# Reading a minibinder interface, swap by swap

A tyrosine sits on a strand of the peptidoglycan-binding protein from Clostridioides, offering both an aromatic ring and a hydrogen-bonding hydroxyl. What should a 64-residue helical minibinder place around it? Every complex here is a computer model, and every binding outcome a prediction drawn from such models.

Target sequence: MLKKLKKMLLITCCLFMMSSTAFAETQNSEGKSFTISGYTFMYENAPQEIKDKYKENCLDIGVEPQPNDEIFITPSELKTYSNIDMYSARSSSFTVTYHYSYYKVTGDKNYTVNTSTIVKYGNSGNPVHLVQLLLKKVGYALEVDSQFGNTTLSKVKSFQGSYGLTVDGIVGSATWKKFASATNLD

Starting binder: QVLSEEEAKKLMMEIILMVTDEEYNQMQQEAQQEAQDVEEGEEEEFASRFLRRQFRRLQRRQQQ

Backbone model:
Amino acid sequence: MLKKLKKMLLITCCLFMMSSTAFAETQNSEGKSFTISGYTFMYENAPQEIKDKYKENCLDIGVEPQPNDEIFITPSELKTYSNIDMYSARSSSFTVTYHYSYYKVTGDKNYTVNTSTIVKYGNSGNPVHLVQLLLKKVGYALEVDSQFGNTTLSKVKSFQGSYGLTVDGIVGSATWKKFASATNLD
Amino acid sequence: QVLSEEEAKKLMMEIILMVTDEEYNQMQQEAQQEAQDVEEGEEEEFASRFLRRQFRRLQRRQQQ
């Protein structure tokens, strides 16, 4: 019984371990959204290459990595690592909707970010996590780790330049609005 | 036939190496839809068949 359940959970983790509420009933009845699927690693158990990159992002902004910190990585980023042990990974996904004055994120995390929020170098937390999801959806190469370090700064500047915004690396109302059109959320 | 734990892990990694993020997202949605009809106790057989089918689709595409 227990061995069978653990075996079923492992296969499900590789394929189906997502929040059932995020996919069950309301996804298709509301406005425009996108869903990004991938894998979440907990820092203390993550493969060394993933730990090293996360530590670098934390050092950029003067924070210490914590054991339970989570890093979300999509298949395109997983390909860049040479030796990934997936036993520590959790399959996860995030669904993003845009409501003009705010974004809503559901799935493995659930939160709201007002478009009046300013997100910039040195910030951490859910607003940074959302910026990284949006950058990922546009097609930028980065991990979603909630730390606004040098990599995230570089990608925000690239996004701003590509979409005709002031290239200041600061996500304000103009950049939030442009993210929505660039990801087909508006 | 049901894949062993090691076989499933290896096959999933092969799939990851062959897909874009968008294709992975579509594959996950397809799996969720098909899983709705899977009866209790048939999850491993379903997962094994689904993984093999996806791998064969991707492998054939790669050879074209």

Each mutant is compared with the baseline, the best design up to that point. All swaps are in the binder.

## The strand contact and the binder's flanks

What happens when M18P, Y24F, Q32G and E44F come together? Binder Y24 lies against target S37, Y39 and P75 and hydrogen-bonds to Y39. E44 meets target K7, Q32 grazes target M18, and the binder's own M18 has no lasting partner.

Result: A large predicted loss, with no reliable placement of the binder. Proline and glycine can weaken helices, and phenylalanine lacks tyrosine's hydroxyl, but the causes cannot be separated.

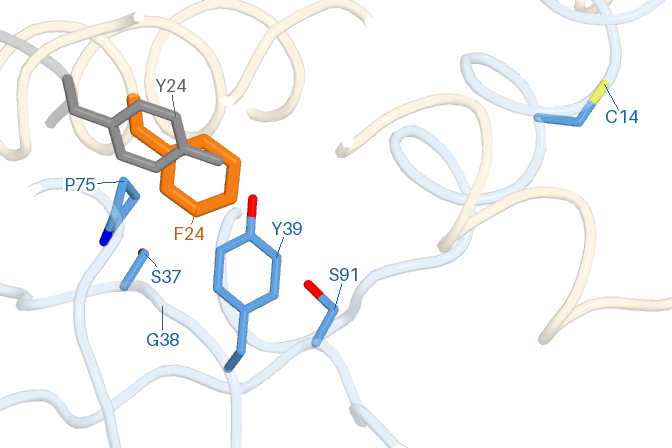
Y24F near target S37, Y39 and P75, with the old side chain gray, the new one orange and target residues blue. Only one of the repeated predictions is pictured each time, with dashes for its possible hydrogen bonds; the text goes by what most predictions agree on, which may be fewer bonds.

How does a charge reversal, K9D, fare? In the first helix, K9 forms a salt bridge with target D85 and rests on Y87.

Result: The ranking is about the same. The binder repositions, D9 only brushes target L10, and binder E43 leaves target M8. The salt bridge appears dispensable, perhaps because water competes well for exposed charges.

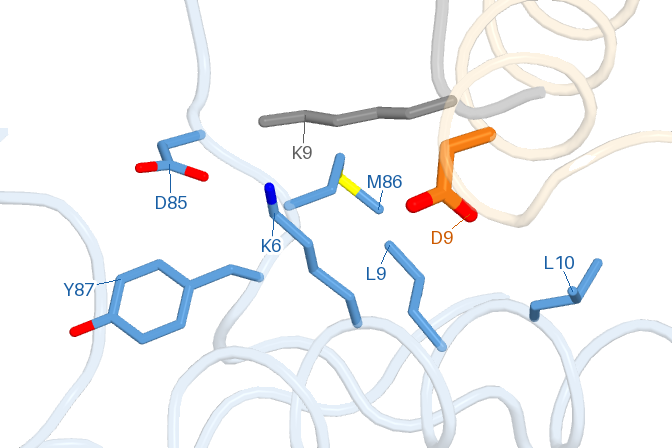
K9D with target L10, D85 and Y87.

What about L3Q, in the opening loop, where leucine makes no regular contact with the target?

Result: The mutant is predicted to bind worse. Glutamine finds no partner either, and binder E43 loses target M8. That contact also disappears with the neutral K9D, so the contacts do not explain the decline.

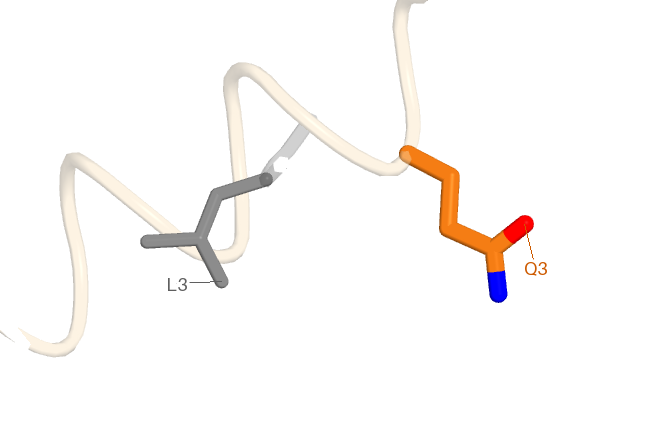
L3Q, with the old binder overlaid on the new pose and no target residue near enough to draw.

## The first helix and its neighbors

What does M12L do, where the methionine leans on target L15?

Result: The calculation shows no real preference. L12 reaches target C14 and Y39 as well as L15, while binder A47 gains target F16 and E43 loses M8. Either medium-sized hydrophobic residue seems to serve, so M12 stays.

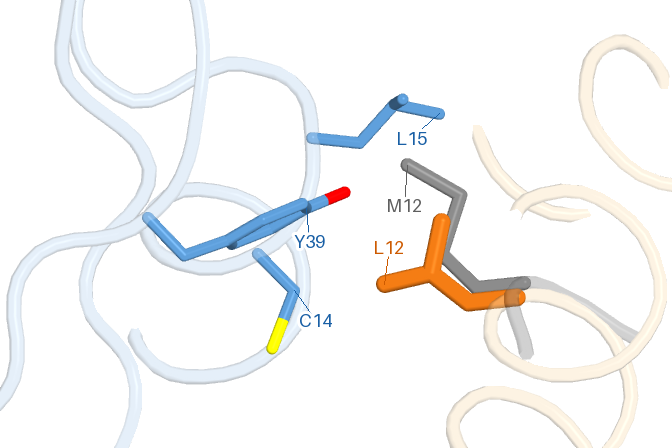
M12L beside target C14, L15 and Y39.

And V19I with E44L? V19, in the loop after the first helix, hydrogen-bonds through its backbone to target K79, while E44 lies against target K7.

Result: The pair ranks lower, and its docking is uncertain. Isoleucine might crowd the loop, or leucine might suit a lysine neighbor less than glutamate does; neither swap is isolated.

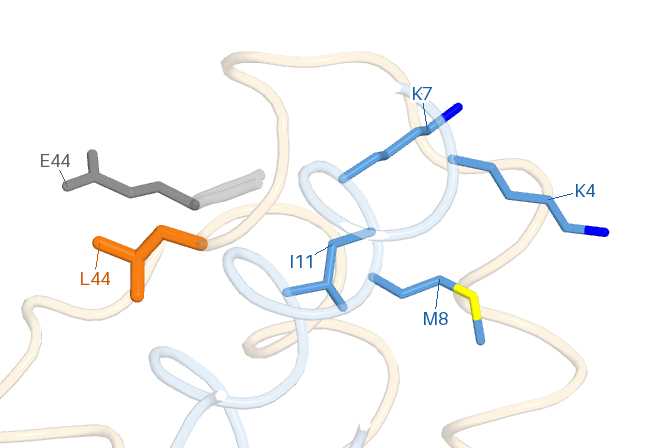
E44L near target K7, M8 and I11.

How does Y24L combine with Q32E? Y24 supplies a ring and a hydrogen bond at target Y39, whereas Q32 only skims target M18.

Result: The calculation strongly disfavors this mutant and cannot place it dependably. Leucine has neither ring nor polar group, which makes it the likelier cause, although Q32E may contribute.

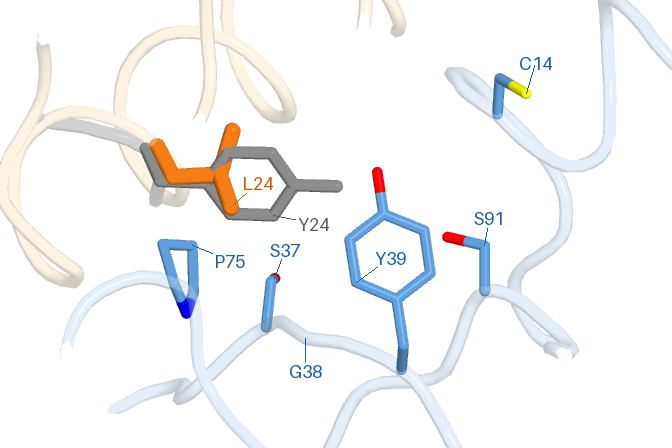
Y24L overlaid on the earlier pose, near target S37, Y39 and P75.

What follows from M13I, which replaces a flexible side chain touching target M86 with a branched one?

Result: The swap is predicted to stabilize the complex, and the baseline now carries it. I13 touches both I84 and M86 in the target's loop. Binder A47 gains target F16, and E43 loses M8, just as with the neutral M12L. The benefit therefore probably comes from a compact side chain fitting this hydrophobic loop.

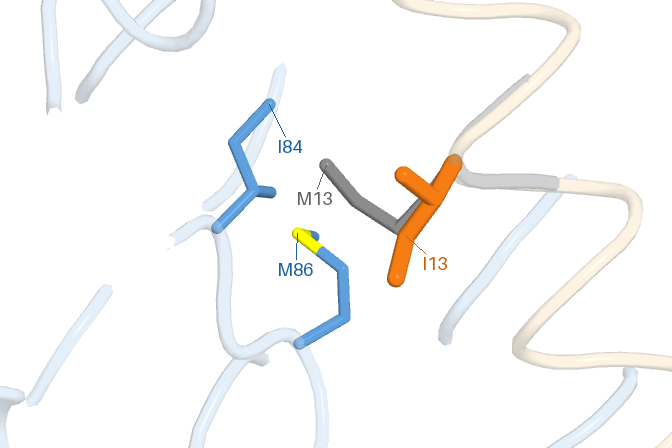
M13I against target I84 and M86.

Now, what of M12F, Q32K, E44Q and F46V together? In this baseline, M12 contacts target C14 and L15, Q32 grazes M17, E44 meets M8, and F46 rests on F16.

Result: The mutant ranks far lower, without a trustworthy bound arrangement. A rigid ring may be too bulky where methionine and leucine both fit, but the other swaps could equally be responsible.

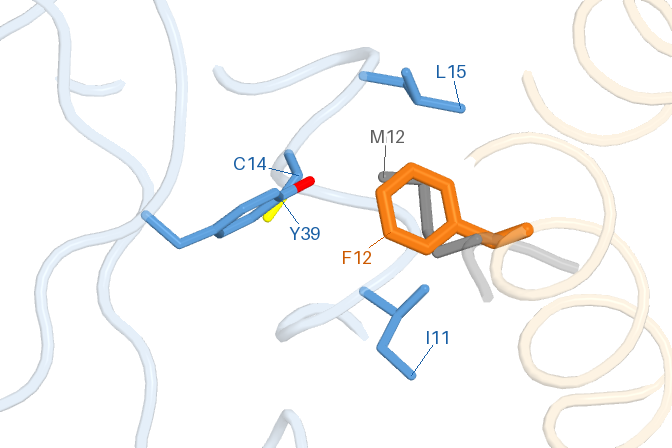
M12F near target C14, L15 and Y39.

What changes with I16V and F46I? I16 nestles among target Y39, P75, L78 and M86, and F46, in the third helix, touches target F16.

Result: The pair is predicted to bind worse. V16 no longer reaches target M86, and I46 has no lasting partner. As the binder moves, I13 loses target I84 and E44 loses M8, though A8 gains C14 and Q28 gains F16. Both smaller side chains plausibly leave gaps.

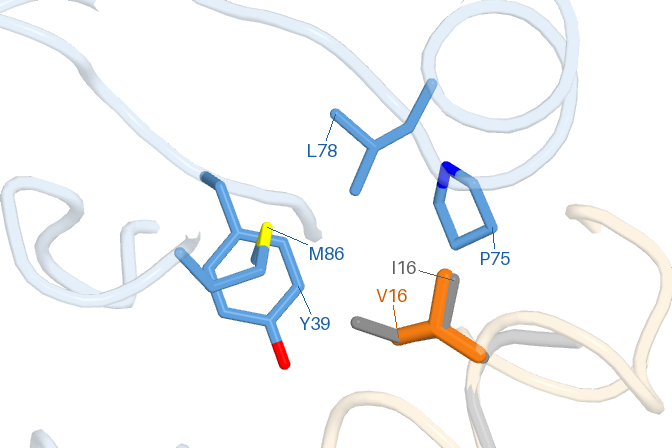
I16V among target Y39, P75, L78 and M86.

## The second helix and the polar rim

How does the set L17K, Q28M, A31F and L51V fare? L17 touches target I84. Q28 lies against target M17 and S37 and hydrogen-bonds to the backbone of L15. A31 meets target F16, and L51 meets L15.

Result: A predicted gain, and all four swaps enter the baseline. K17 keeps target I84, and M28 keeps M17 and S37 without the hydrogen bond. F31 spreads across target C14, M17 and M18. In the adjusted pose, V51 is out of contact, and binder E44, F46 and A47 lose their partners. A broader hydrophobic face on the second helix may outweigh the third helix's losses, though no single swap can claim the credit.

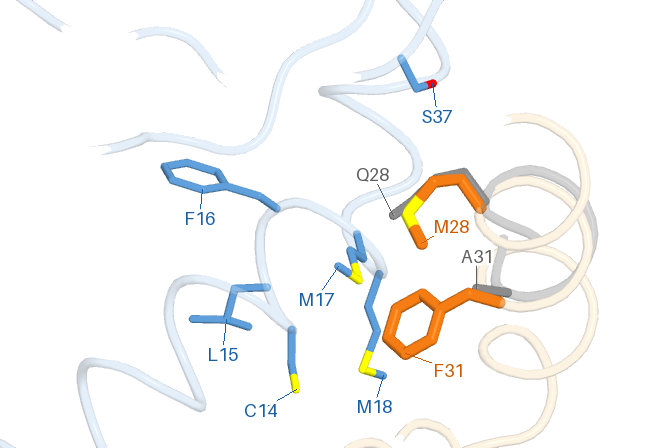
Q28M and A31F with target C14, M17, M18 and S37.

What does E22Y do, given that E22 now forms a salt bridge with target K137?

Result: It is predicted to destabilize the complex. Tyrosine finds no regular partner, the binder shifts, and M28 slips off target M17. Unlike the bridge at position 9, this charge pair appears to matter.

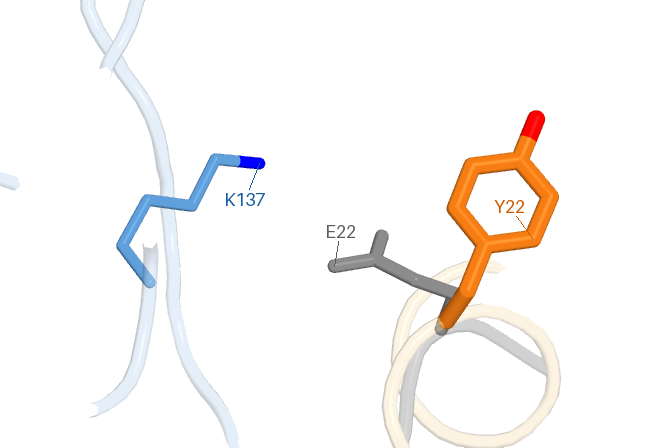
E22Y near target K137.

What about E5F, K17V, D21H and Q32S? D21 hydrogen-bonds to target T74 and S76, including the S76 backbone, and forms a salt bridge with K136. E5 brushes target Y87, K17 touches I84, and Q32 meets F23.

Result: The predicted loss is large, and the model settles on no convincing complex. Histidine is unlikely to reproduce the network around a small carboxylate, though the accompanying swaps leave the cause open.

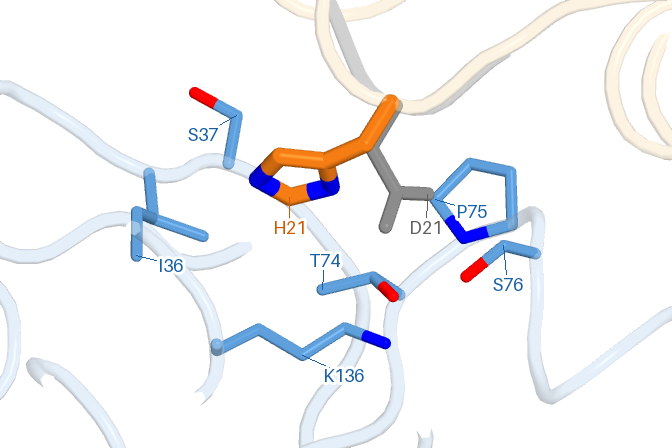
D21H overlaid on the earlier pose, near target T74, S76 and K136.

## The hydrophobic pocket

What happens if only shape changes, as in I16L? The isoleucine contacts target Y39, P75, L78 and M86.

Result: Leucine ranks lower. It keeps target Y39 and L78 but loses P75 and M86. The binder resettles, with I13 and K17 leaving target I84, F31 leaving M17, and D21 approaching the like-charged target E77. New contacts from binder V19 to target P75 and binder M27 to target M17 evidently do not compensate. The position of the branch seems to matter.

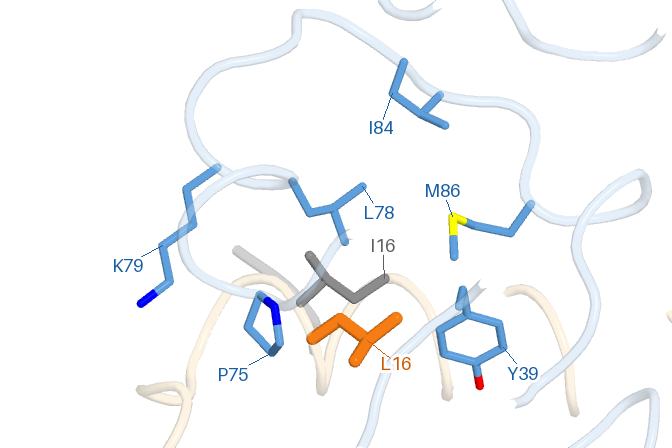
I16L among target Y39, P75, L78 and M86.

And I16E, which brings a carboxylate to that same pocket?

Result: Glutamate is heavily disfavored by the calculation, which yields no dependable docking. Burying a charge among largely nonpolar side chains probably costs too much lost hydration.

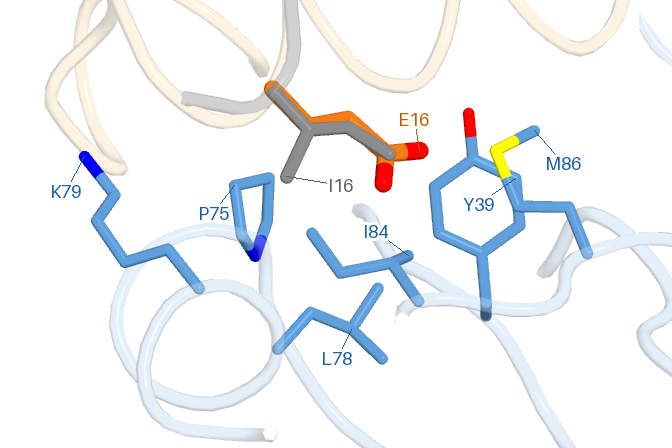
I16E overlaid on the earlier pose, among target Y39, P75, L78 and M86.

## The strand edge and its surroundings

What comes of E22M, N25Q, A35S and F46D? E22 pairs with target K137, and N25 hydrogen-bonds to the backbone of target S37. A35 and F46 have no lasting target contacts here.

Result: This mutant is predicted to bind far worse, and its position is unresolved. Removing the charge at 22 fits the E22Y outcome, and glutamine may overshoot the strand, but both explanations remain tentative.

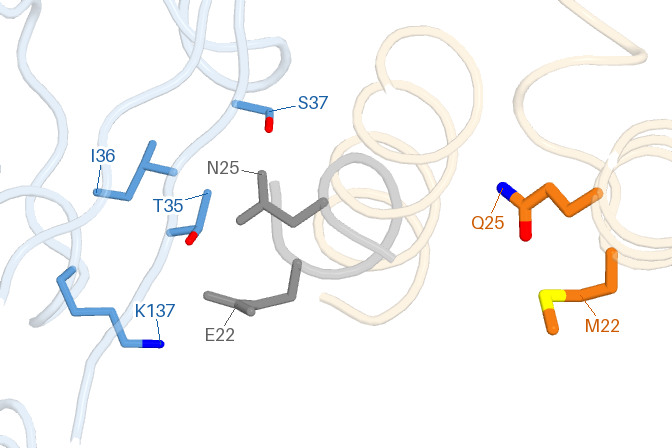
N25Q and E22M overlaid on the earlier pose, near target S37 and K137.

How does Y24H fare, with a smaller ring replacing the one that touches target S37, Y39 and P75 and hydrogen-bonds to Y39?

Result: Histidine ranks higher and joins the baseline. It retains those contacts and the hydrogen bond, while the binder adjusts so that F31 loses target M17 and E44 loses I11. A compact polar ring may seat better, though the contacts alone do not show why. Phenylalanine and leucine, tried only alongside other swaps, cannot make that bond.

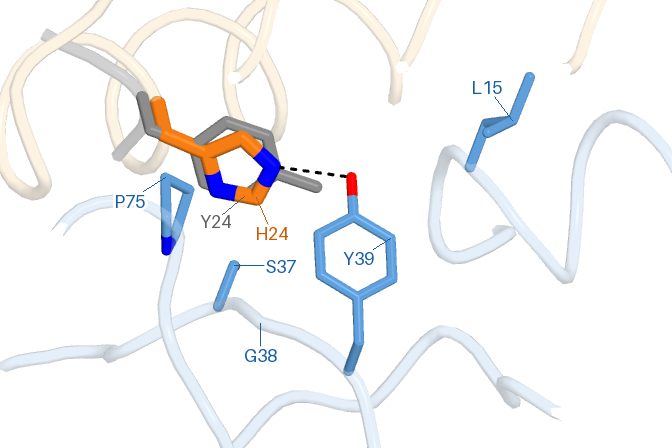
Y24H against target S37, Y39 and P75.

What about Q32D with A47S? Q32 now just reaches target S19, and A47 has no regular partner.

Result: The calculation favors the pair, and both are kept. D32 rests against target M18, while S47 stays out of contact. With the accompanying movement, binder F31 loses target F16, and D21 fits less closely against target T74 but keeps its hydrogen bond. These changes offer no clear explanation for the predicted gain.

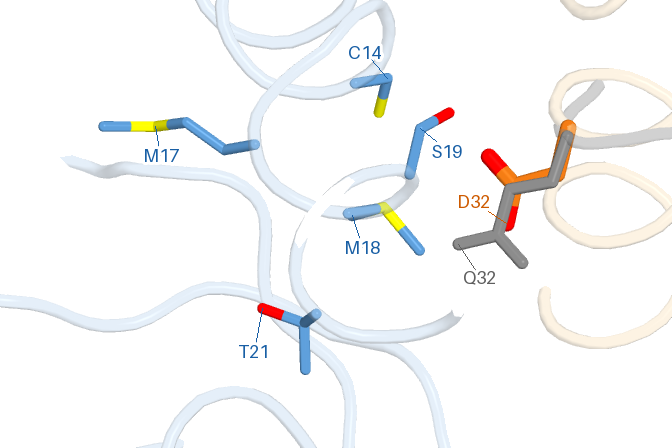
Q32D near target M18 and S19.

What happens with E5R, D21E, E22Q and N25L? E5 touches target K7, D21 engages T74, S76 and K136, and E22 pairs with K137. N25 lies against target I36 and hydrogen-bonds to the S37 backbone.

Result: The mutant is predicted to destabilize the complex severely, leaving no credible pose. It puts a positive charge near a lysine, lengthens one acid, neutralizes another and removes a hydrogen-bonding amide. Any of these could contribute.

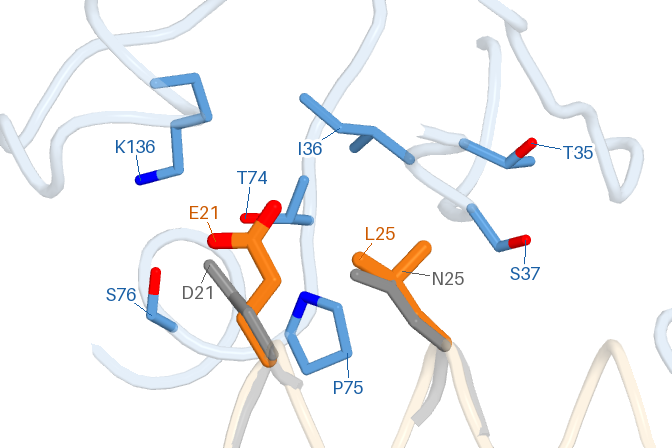
D21E and N25L overlaid on the earlier pose, near target S37, T74, S76 and K136.

## What the target asks of a binder

The best design carries M13I, L17K, Y24H, Q28M, A31F, Q32D, A47S and L51V. It ranks far above the start, and its interface is modeled with confidence.

Final binder: QVLSEEEAKKLMIEIIKMVTDEEHNQMMQEFDQEAQDVEEGEEEEFSSRFVRRQFRRLQRRQQQ

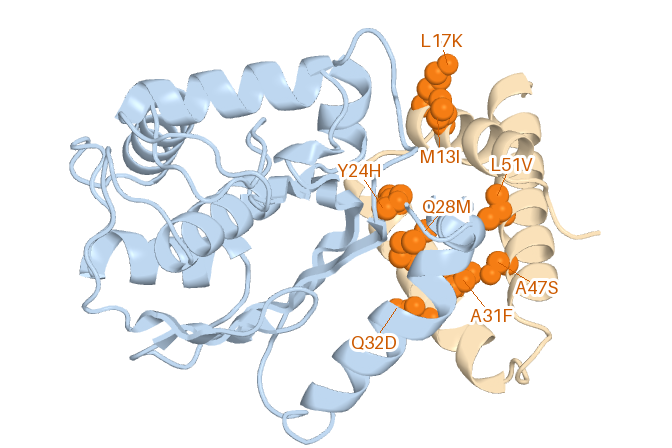
The final complex, with the target pale blue, the binder pale orange and side chains changed from the start as orange spheres.

The predictions favor a closely fitted hydrophobic center: isoleucine at binder position 16 among target Y39, P75, L78 and M86, and isoleucine at 13 against target I84 and M86. At 24 they favor a ring that can hydrogen-bond to target Y39, with histidine ahead of tyrosine.

Around this center, the favored designs keep binder D21 at target T74, S76 and K136, E22 at target K137, N25 at the target S37 backbone, and the V19 backbone at target K79. Of these, only E22 is tested alone. Binder M28, F31 and D32 end up against target S37, L15 and M18 respectively, though each arrives as part of a group. Position 9 tolerates charge reversal, and position 12 accepts methionine or leucine.

The predictions argue against reshaping or charging position 16, giving up the acid at 22 and, less certainly, putting a nonpolar residue at 24 or disturbing the short polar side chains at 21 and 25.